# Mutating a minibinder against a baseplate hub assembly protein

The target is a baseplate hub assembly protein, or possibly one domain of it. Its binding site is made mostly of helices and loops, with nonpolar, polar and charged side chains.

Target sequence: MKEYIKYNDRKFTLTAYKVKTERDLLLTASSDDTVCSKDLNDLNLDIYLRILEPYIDSNINIYDLYPEEKLFLLYRLRATSVSDQLSLNTRCDCGCTFKSNIDLGKIGDLHSIDTNTYPDLKDVYSPNLTDIYSDSYLESNIVDCDSELDMYLEANTTKFNFIKVVKCYNCKKDLEIDLTNPEIYKNIFSENPIGEFYKSLTRLSFLGKFTIDGILNDLYPFEREIFISLINDEVEEQNKALKKQS

The starting design was a 66-residue minibinder with an N-terminal loop and two helices: GVKFDLAWTEEEVRELFIEGLRDYRQAVRDMAATDDKEERERYRQARNAARMNIFLARVFWRMLKQ

In silico complex, binder last:
Amino acid sequence: MKEYIKYNDRKFTLTAYKVKTERDLLLTASSDDTVCSKDLNDLNLDIYLRILEPYIDSNINIYDLYPEEKLFLLYRLRATSVSDQLSLNTRCDCGCTFKSNIDLGKIGDLHSIDTNTYPDLKDVYSPNLTDIYSDSYLESNIVDCDSELDMYLEANTTKFNFIKVVKCYNCKKDLEIDLTNPEIYKNIFSENPIGEFYKSLTRLSFLGKFTIDGILNDLYPFEREIFISLINDEVEEQNKALKKQS
Amino acid sequence: GVKFDLAWTEEEVRELFIEGLRDYRQAVRDMAATDDKEERERYRQARNAARMNIFLARVFWRMLKQ
Repeated sequence: MKEYIKYNDRKFTLTAYKVKTERDLLLTASSDDTVCSKDLNDLNLDIYLRILEPYIDSNINIYDLYPEEKLFLLYRLRATSVSDQLSLNTRCDCGCTFKSNIDLGKIGDLHSIDTNTYPDLKDVYSPNLTDIYSDSYLESNIVDCDSELDMYLEANTTKFNFIKVVKCYNCKKDLEIDLTNPEIYKNIFSENPIGEFYKSLTRLSFLGKFTIDGILNDLYPFEREIFISLINDEVEEQNKALKKQS
Repeated sequence: GVKFDLAWTEEEVRELFIEGLRDYRQAVRDMAATDDKEERERYRQARNAARMNIFLARVFWRMLKQ
């Protein structure tokens, strides 16, 4: 399964990853403390990109991409390997909890951004503006971090639709889901938490007669889900038959 | 959403953003100023790390403002 992506001067060929790589990503995510830690050495997208590098062919060094571009590739690899539908548990201020479905096919508009028009921060830090943008100025006069970060990101990235809006099932309020949130993107690489992932390997082996090596090396994550569904259907039919006999 | 305890305060996120901007600008200037391949690669890595910190500061800022 391959996906071809081209925008600006960038070309990528993405190959779907196997269940073995799904496992490695789940294990890496279980130790990713981006939100809970101040150790910046472990707070980057490259920890996932290094695992996924064999599945990305490109005309450029992928480690030089902007973080938004790296994150886009992660979502595209998840879409190709698992599903283009992402299910998220969502909580509203009203107390309602529900599952949101995000269509990953609608994240990128790949046709229009000239990455060379990104304001080079040198214009903000030029010698002619040094007194205006000194450390004292930046600390007292970077007035709205969110506004300046949004302008910086919008001007210099391919337009990625990482902010999704859903409605609360209960109060109908608009809720934003931010796909750049590390607690979301670290958990996209499988339909299952790590515990349920390993349970599925056991079920495929015990009930489906797969070898563990066969599952890890030969199946895609979407195939693992298909076979688990089929095994669950078979078990359900057997249970119905047993109830009729009792 | 996902429930989480963000380790970063608003002031720390602002500092992460400002330091990221400074580090990015410095790395770009250092890359432009050197002809040495090994130095340029170190500065490129510093630039990429700073760009990541700017991105994270944006994400953390949005988490604090919700």

All structures and changes in binding described here were computed, and none was confirmed by measurement. Each mutant was made from, and compared with, the best design so far, called the parent.

## Polar contacts at the target's D64 and K38

The first mutant combined R44E and Q66I. In the binder's second helix, R44 formed a salt bridge with target D64, while the terminal Q66 had no stable contact. The result was predicted to be a far looser binder than the parent. No reliable bound arrangement emerged. Placing a negative charge beside D64 may have caused repulsion, although the two mutations were not tested separately.

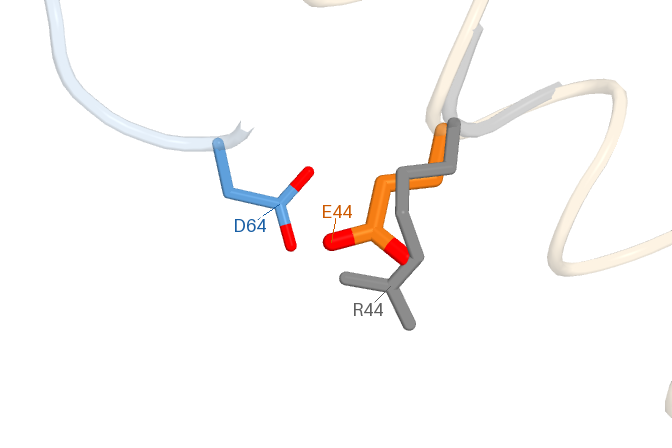
R44E overlaid on the parent's pose near target D64, with the old side chain in gray, the new one in orange and target residues in blue. Each close-up shows one of several predicted models, with close polar atoms joined by dashes; the discussion ignores those that don't recur across predictions.

One turn along, binder N48 hydrogen-bonded to target D64 and the backbone of Y63. Introducing N48L brought a steep decline in predicted binding, and the mutant could not be placed on the target with confidence. Leucine is close to asparagine in size but its side chain cannot hydrogen-bond, so it probably left those polar partners unsatisfied.

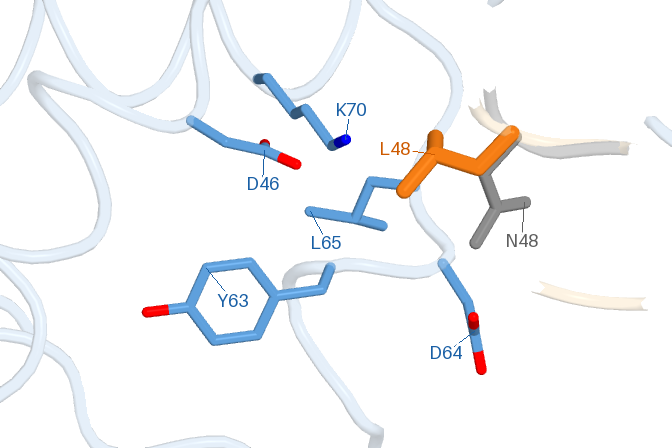
N48L overlaid on the parent's pose, with target Y63, D64 and K70.

In the binder's first helix, E12 lay against target K38 and formed a salt bridge with it. With E12K, the modelled complex held together far less tightly than the parent's. Its geometry was uncertain, but the likely cause was that an attractive pair had become two neighboring positive charges.

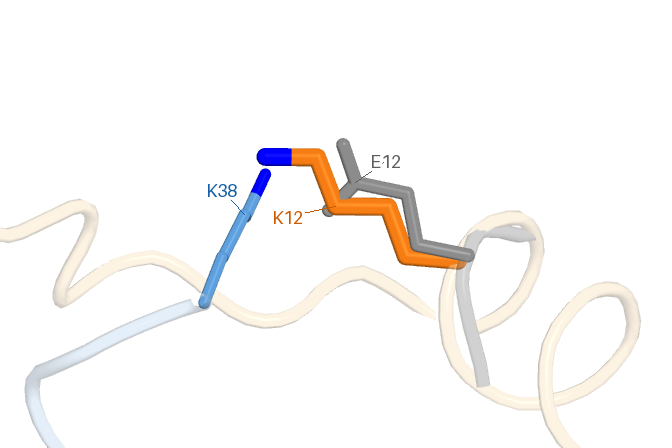
E12K overlaid on the parent's pose beside target K38.

N48H offered a polar ring in place of the amide that bonded to target Y63 and D64. After this mutation, the binder showed a large loss in predicted affinity. H48 hydrogen-bonded to target K70 instead of the original partners. Together with N48L, this suggested that the site needs asparagine's particular reach and geometry, and that polarity alone is not enough.

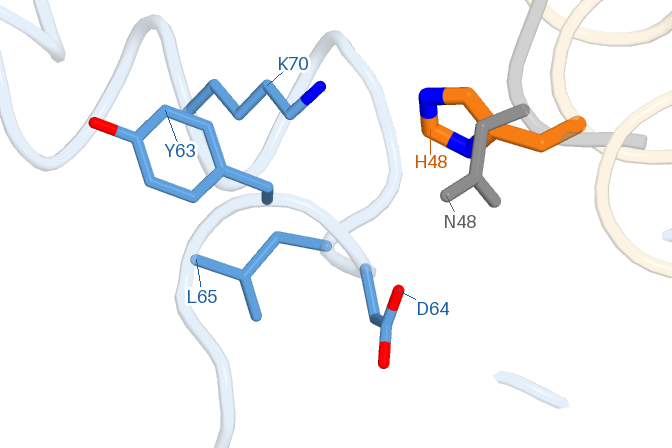
N48H among target Y63, D64, L65 and K70.

## The first helix and the surface around target Y125

R25A shortened a residue in the binder's first helix that only grazed target L138. For this mutant, predicted binding improved, and it became the parent. A25 packed against target T130, binder Y24 and I54 gained contact with target Y125, and binder R51 traded its salt bridge with E68 for a hydrogen bond to the backbone of D64. Removing a long, little-used side chain may have let the helices settle better against the target.

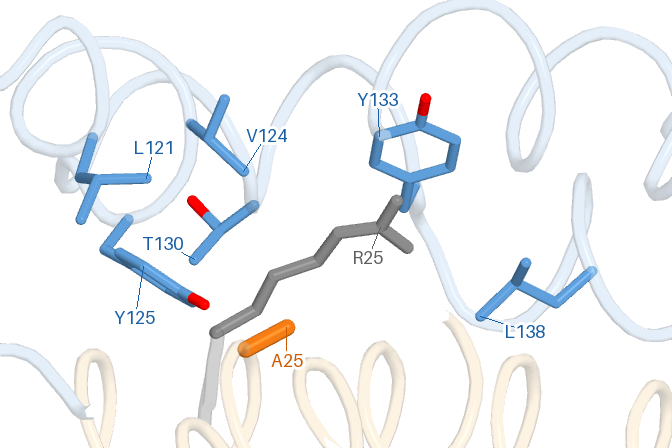
R25A with target Y125, T130, Y133 and L138.

Next came Y24H, on the design carrying A25. Binder Y24 rested on target Y125 and L129 and hydrogen-bonded to the backbone of Y125. The resulting binder was computed to be tighter than the parent, and H24 was carried forward. It still packed on Y125 and added a hydrogen bond to S126, while binder L21 gained contact with target P127 and binder L56 with target L40. The smaller ring seemed to suit this edge, offering both a flat face and polar nitrogens.

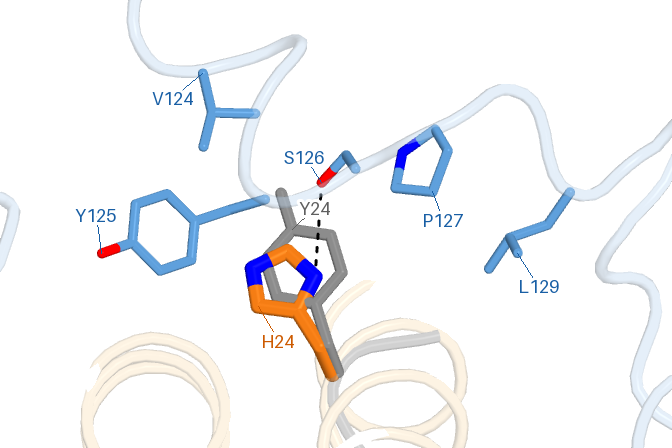
Y24H beside target Y125, S126, P127 and L129.

## The surface around target L43 and V35

A49G and L56F were made together in the second helix. Binder A49 just brushed target L43, and L56 packed on target T34 and L40. Introducing the pair improved predicted binding, and both mutations passed into the new parent. G49 made no lasting contact, but F56 spread across target T34, L43, N44, L45, P182 and Y185. Binder L16 and F60 also met L43, and R22 met L138. The broad phenyl ring plausibly filled this largely nonpolar pocket better, though a contribution from G49 could not be excluded.

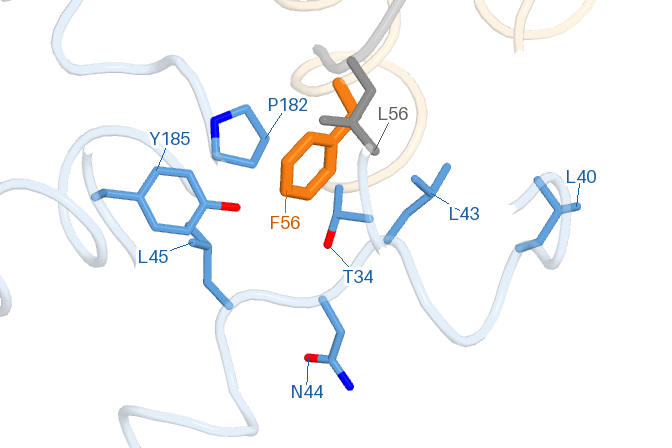
L56F with target T34, L40, L43, L45, P182 and Y185.

F4Y added a hydroxyl to a ring in the binder's N-terminal loop that packed on target V35 and E183. The modelled complex was about as tight as the parent's, so F4 stayed. Y4 kept the contact with E183 but lost V35, and the hydroxyl found no steady hydrogen bond, which may be why it offered no advantage.

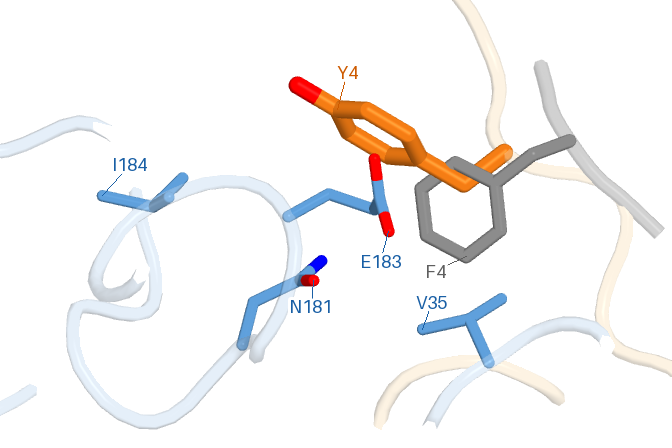
F4Y near target V35, N181 and E183.

M52L altered a residue in the second helix that lay on target N44, L45 and P67. After the mutation, predicted affinity was on a par with the parent's, and it was not adopted. L52 gave up N44 but still covered L45 and P67, suggesting that nonpolar cover of those residues mattered more than methionine's extra length.

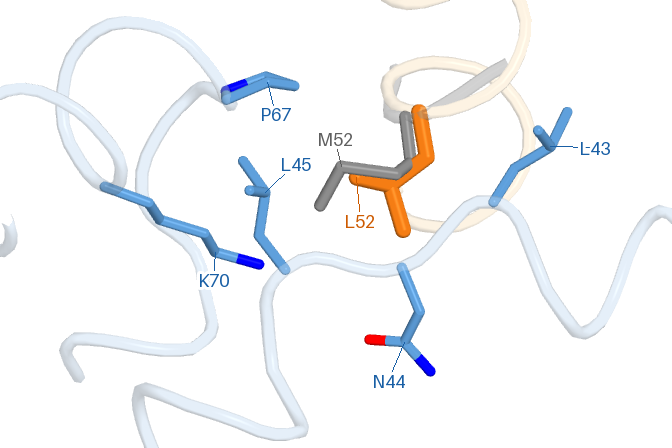
M52L with target N44, L45 and P67.

## Helix contacts around target P127, D64 and T180

L21Q put a polar side chain in the first helix where leucine packed on target P127 and Y133. For this mutant, predicted binding was essentially unchanged, and the parent was retained. Q21 lay against target L129 instead. The new contact may have offset those lost, or this position may simply contribute little.

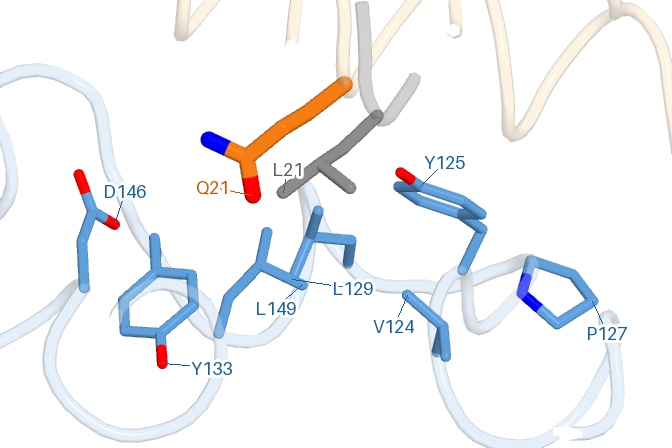
L21Q among target P127, L129 and Y133.

R44P and F55V both changed the second helix. In this parent, binder R44 rested against target D64 without a salt bridge, and F55 packed on target P67, E68 and T180. The double mutant was predicted to be a much looser binder and was set aside. It had no dependable bound pose. Proline can disrupt a helix, and valine covers much less surface than phenylalanine, so either mutation or both could have been responsible.

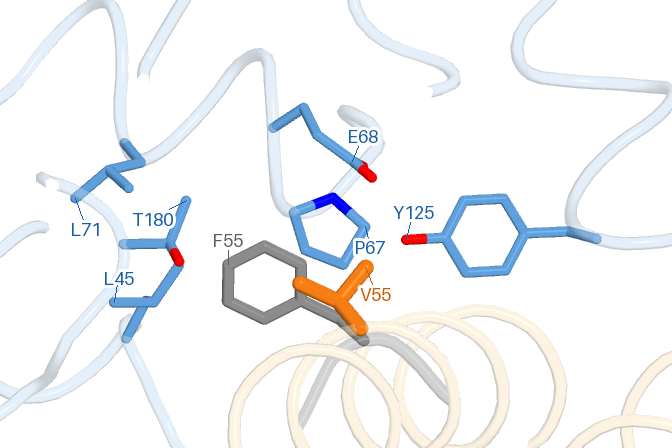
F55V overlaid on the parent's pose, with target P67, E68 and T180.

V59L lengthened, by one carbon, a side chain in the second helix that sat on target T180. Introducing it caused a sharp decline in computed binding, and V59 was kept. The mutant's position on the target could not be established. One explanation is that the helix lies so close to T180 that leucine has no room, making an apparently conservative mutation costly.

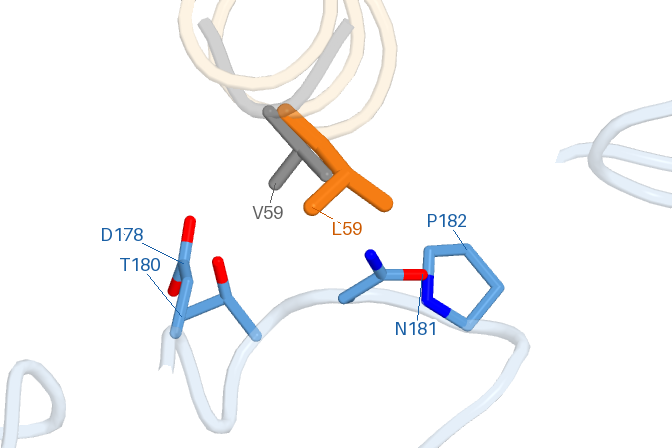
V59L overlaid on the parent's pose, with target D178, T180, N181 and P182.

Another mutant paired R44L, at the contact with target D64, with K65T, where the binder's lysine scarcely reached target E154. Its complex was predicted to be about as tight as the parent's, and neither mutation was kept. L44 only skimmed D64 and T65 made no regular contact, while a few contacts shifted along the first helix. Arginine was evidently dispensable at position 44 in this parent. If that position contributed to the earlier losses, the likelier causes were glutamate's charge and proline's effect on the helix.

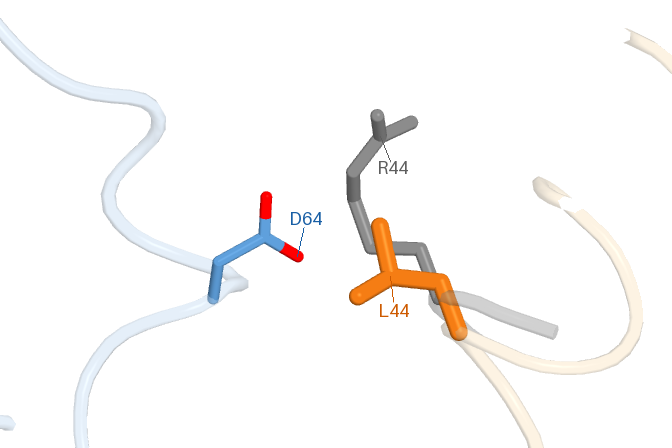
R44L beside target D64.

## The target's P182 pocket and nearby D178

F56V shrank the binder side chain that spanned target T34, L43, N44, L45, P182 and Y185. Afterward, the binder showed a loss in predicted affinity, so the parent stood. V56 reached only L43. Despite some new contacts elsewhere, packing was also lost between binder E12 and target K38, L16 and L43, and R22 and L138. Valine probably left the pocket underfilled, and this single mutation supported a real role for the ring at position 56.

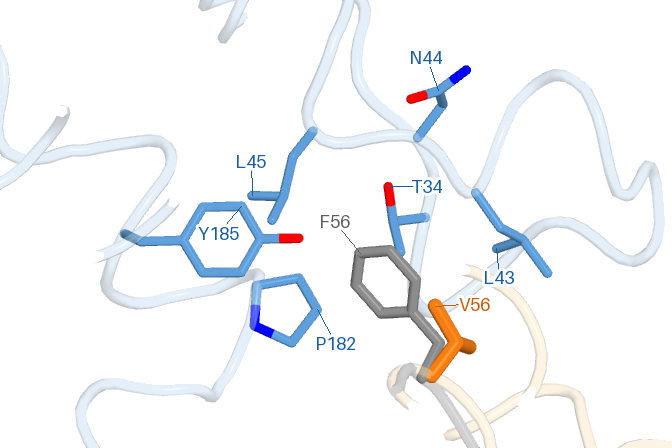
F56V with target T34, L43, L45, P182 and Y185.

R62H replaced an arginine, late in the second helix, that formed a salt bridge with target D178. For this mutant, computed binding stayed roughly level, and R62 remained. H62 hydrogen-bonded to D178 and packed against it, although binder R58 lost its salt bridge with target E68. A hydrogen-bonding partner for D178 apparently served about as well as a charged one.

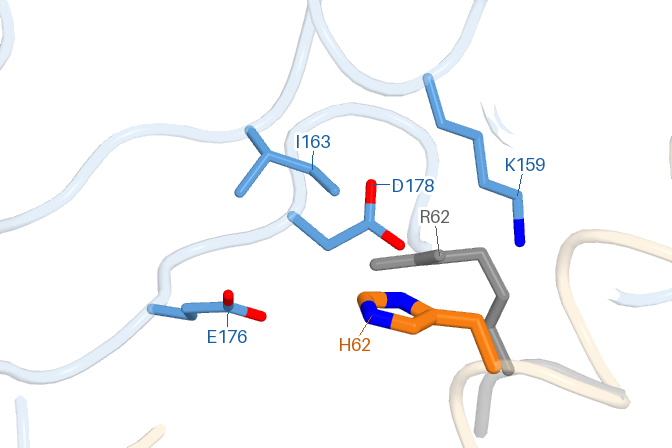
R62H near target I163, E176 and D178.

A7L and F56W each enlarged a side chain. In the binder's loop, A7 packed on target C36 and K38 and used its backbone to hydrogen-bond with V35 and K38, while F56 occupied the pocket between target L43 and P182. The result was a looser predicted binder than the parent, and it was not carried forward.

L7 kept the C36 and K38 contacts but lost the backbone bond to V35. W56 hydrogen-bonded to the backbone of L43 and still packed on L43, P182 and Y185, but no longer on T34, N44 or L45. Binder E12, L16 and R58 also lost contacts. Tryptophan may have been too bulky to sit as phenylalanine did, or leucine may have disturbed the loop; this mutant could not distinguish the two.

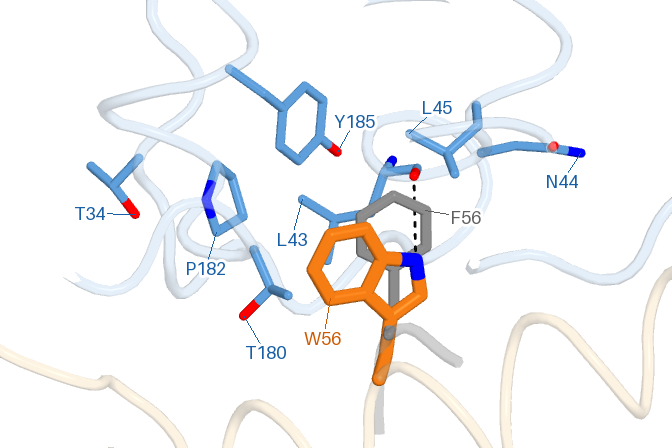
F56W with target T34, L43, L45, P182 and Y185.

## What the target wants from a binder

The best design carried Y24H, R25A, A49G and L56F. It was predicted to bind far better than the starting design, with a confidently modelled interface.

Final sequence: GVKFDLAWTEEEVRELFIEGLRDHAQAVRDMAATDDKEERERYRQARNGARMNIFFARVFWRMLKQ

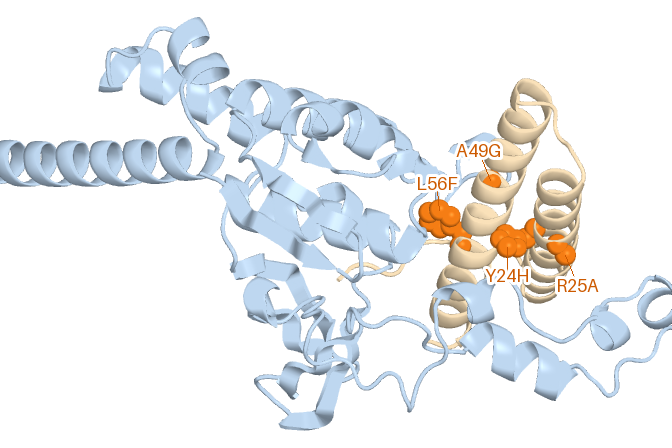
The final complex, with the target in pale blue, the binder in pale orange and side chains that differ from the start as orange spheres.

The predictions favored a close fit along the binder's second helix: asparagine at 48 to hydrogen-bond with target Y63 and D64, phenylalanine at 56 to fill the pocket lined by L43, L45, P182 and Y185, and a compact valine at 59 against T180. In the first helix, they favored glutamate at 12 opposite target K38, histidine at 24 beside Y125 and S126, and a small residue at 25. Binder F55 and the loop backbone at A7 also made contacts worth preserving, though they were mutated only in pairs.

Binder positions 4, 21, 52 and 62 each tolerated the one substitution tried, as did 44 and 65 with leucine and threonine together, but none of these improved predicted binding. The models argued against a positive charge facing target K38, replacing binder N48, lengthening V59 or shrinking F56. Less certainly, because the evidence came from double mutants, they also discouraged glutamate or proline at 44 and tryptophan at 56.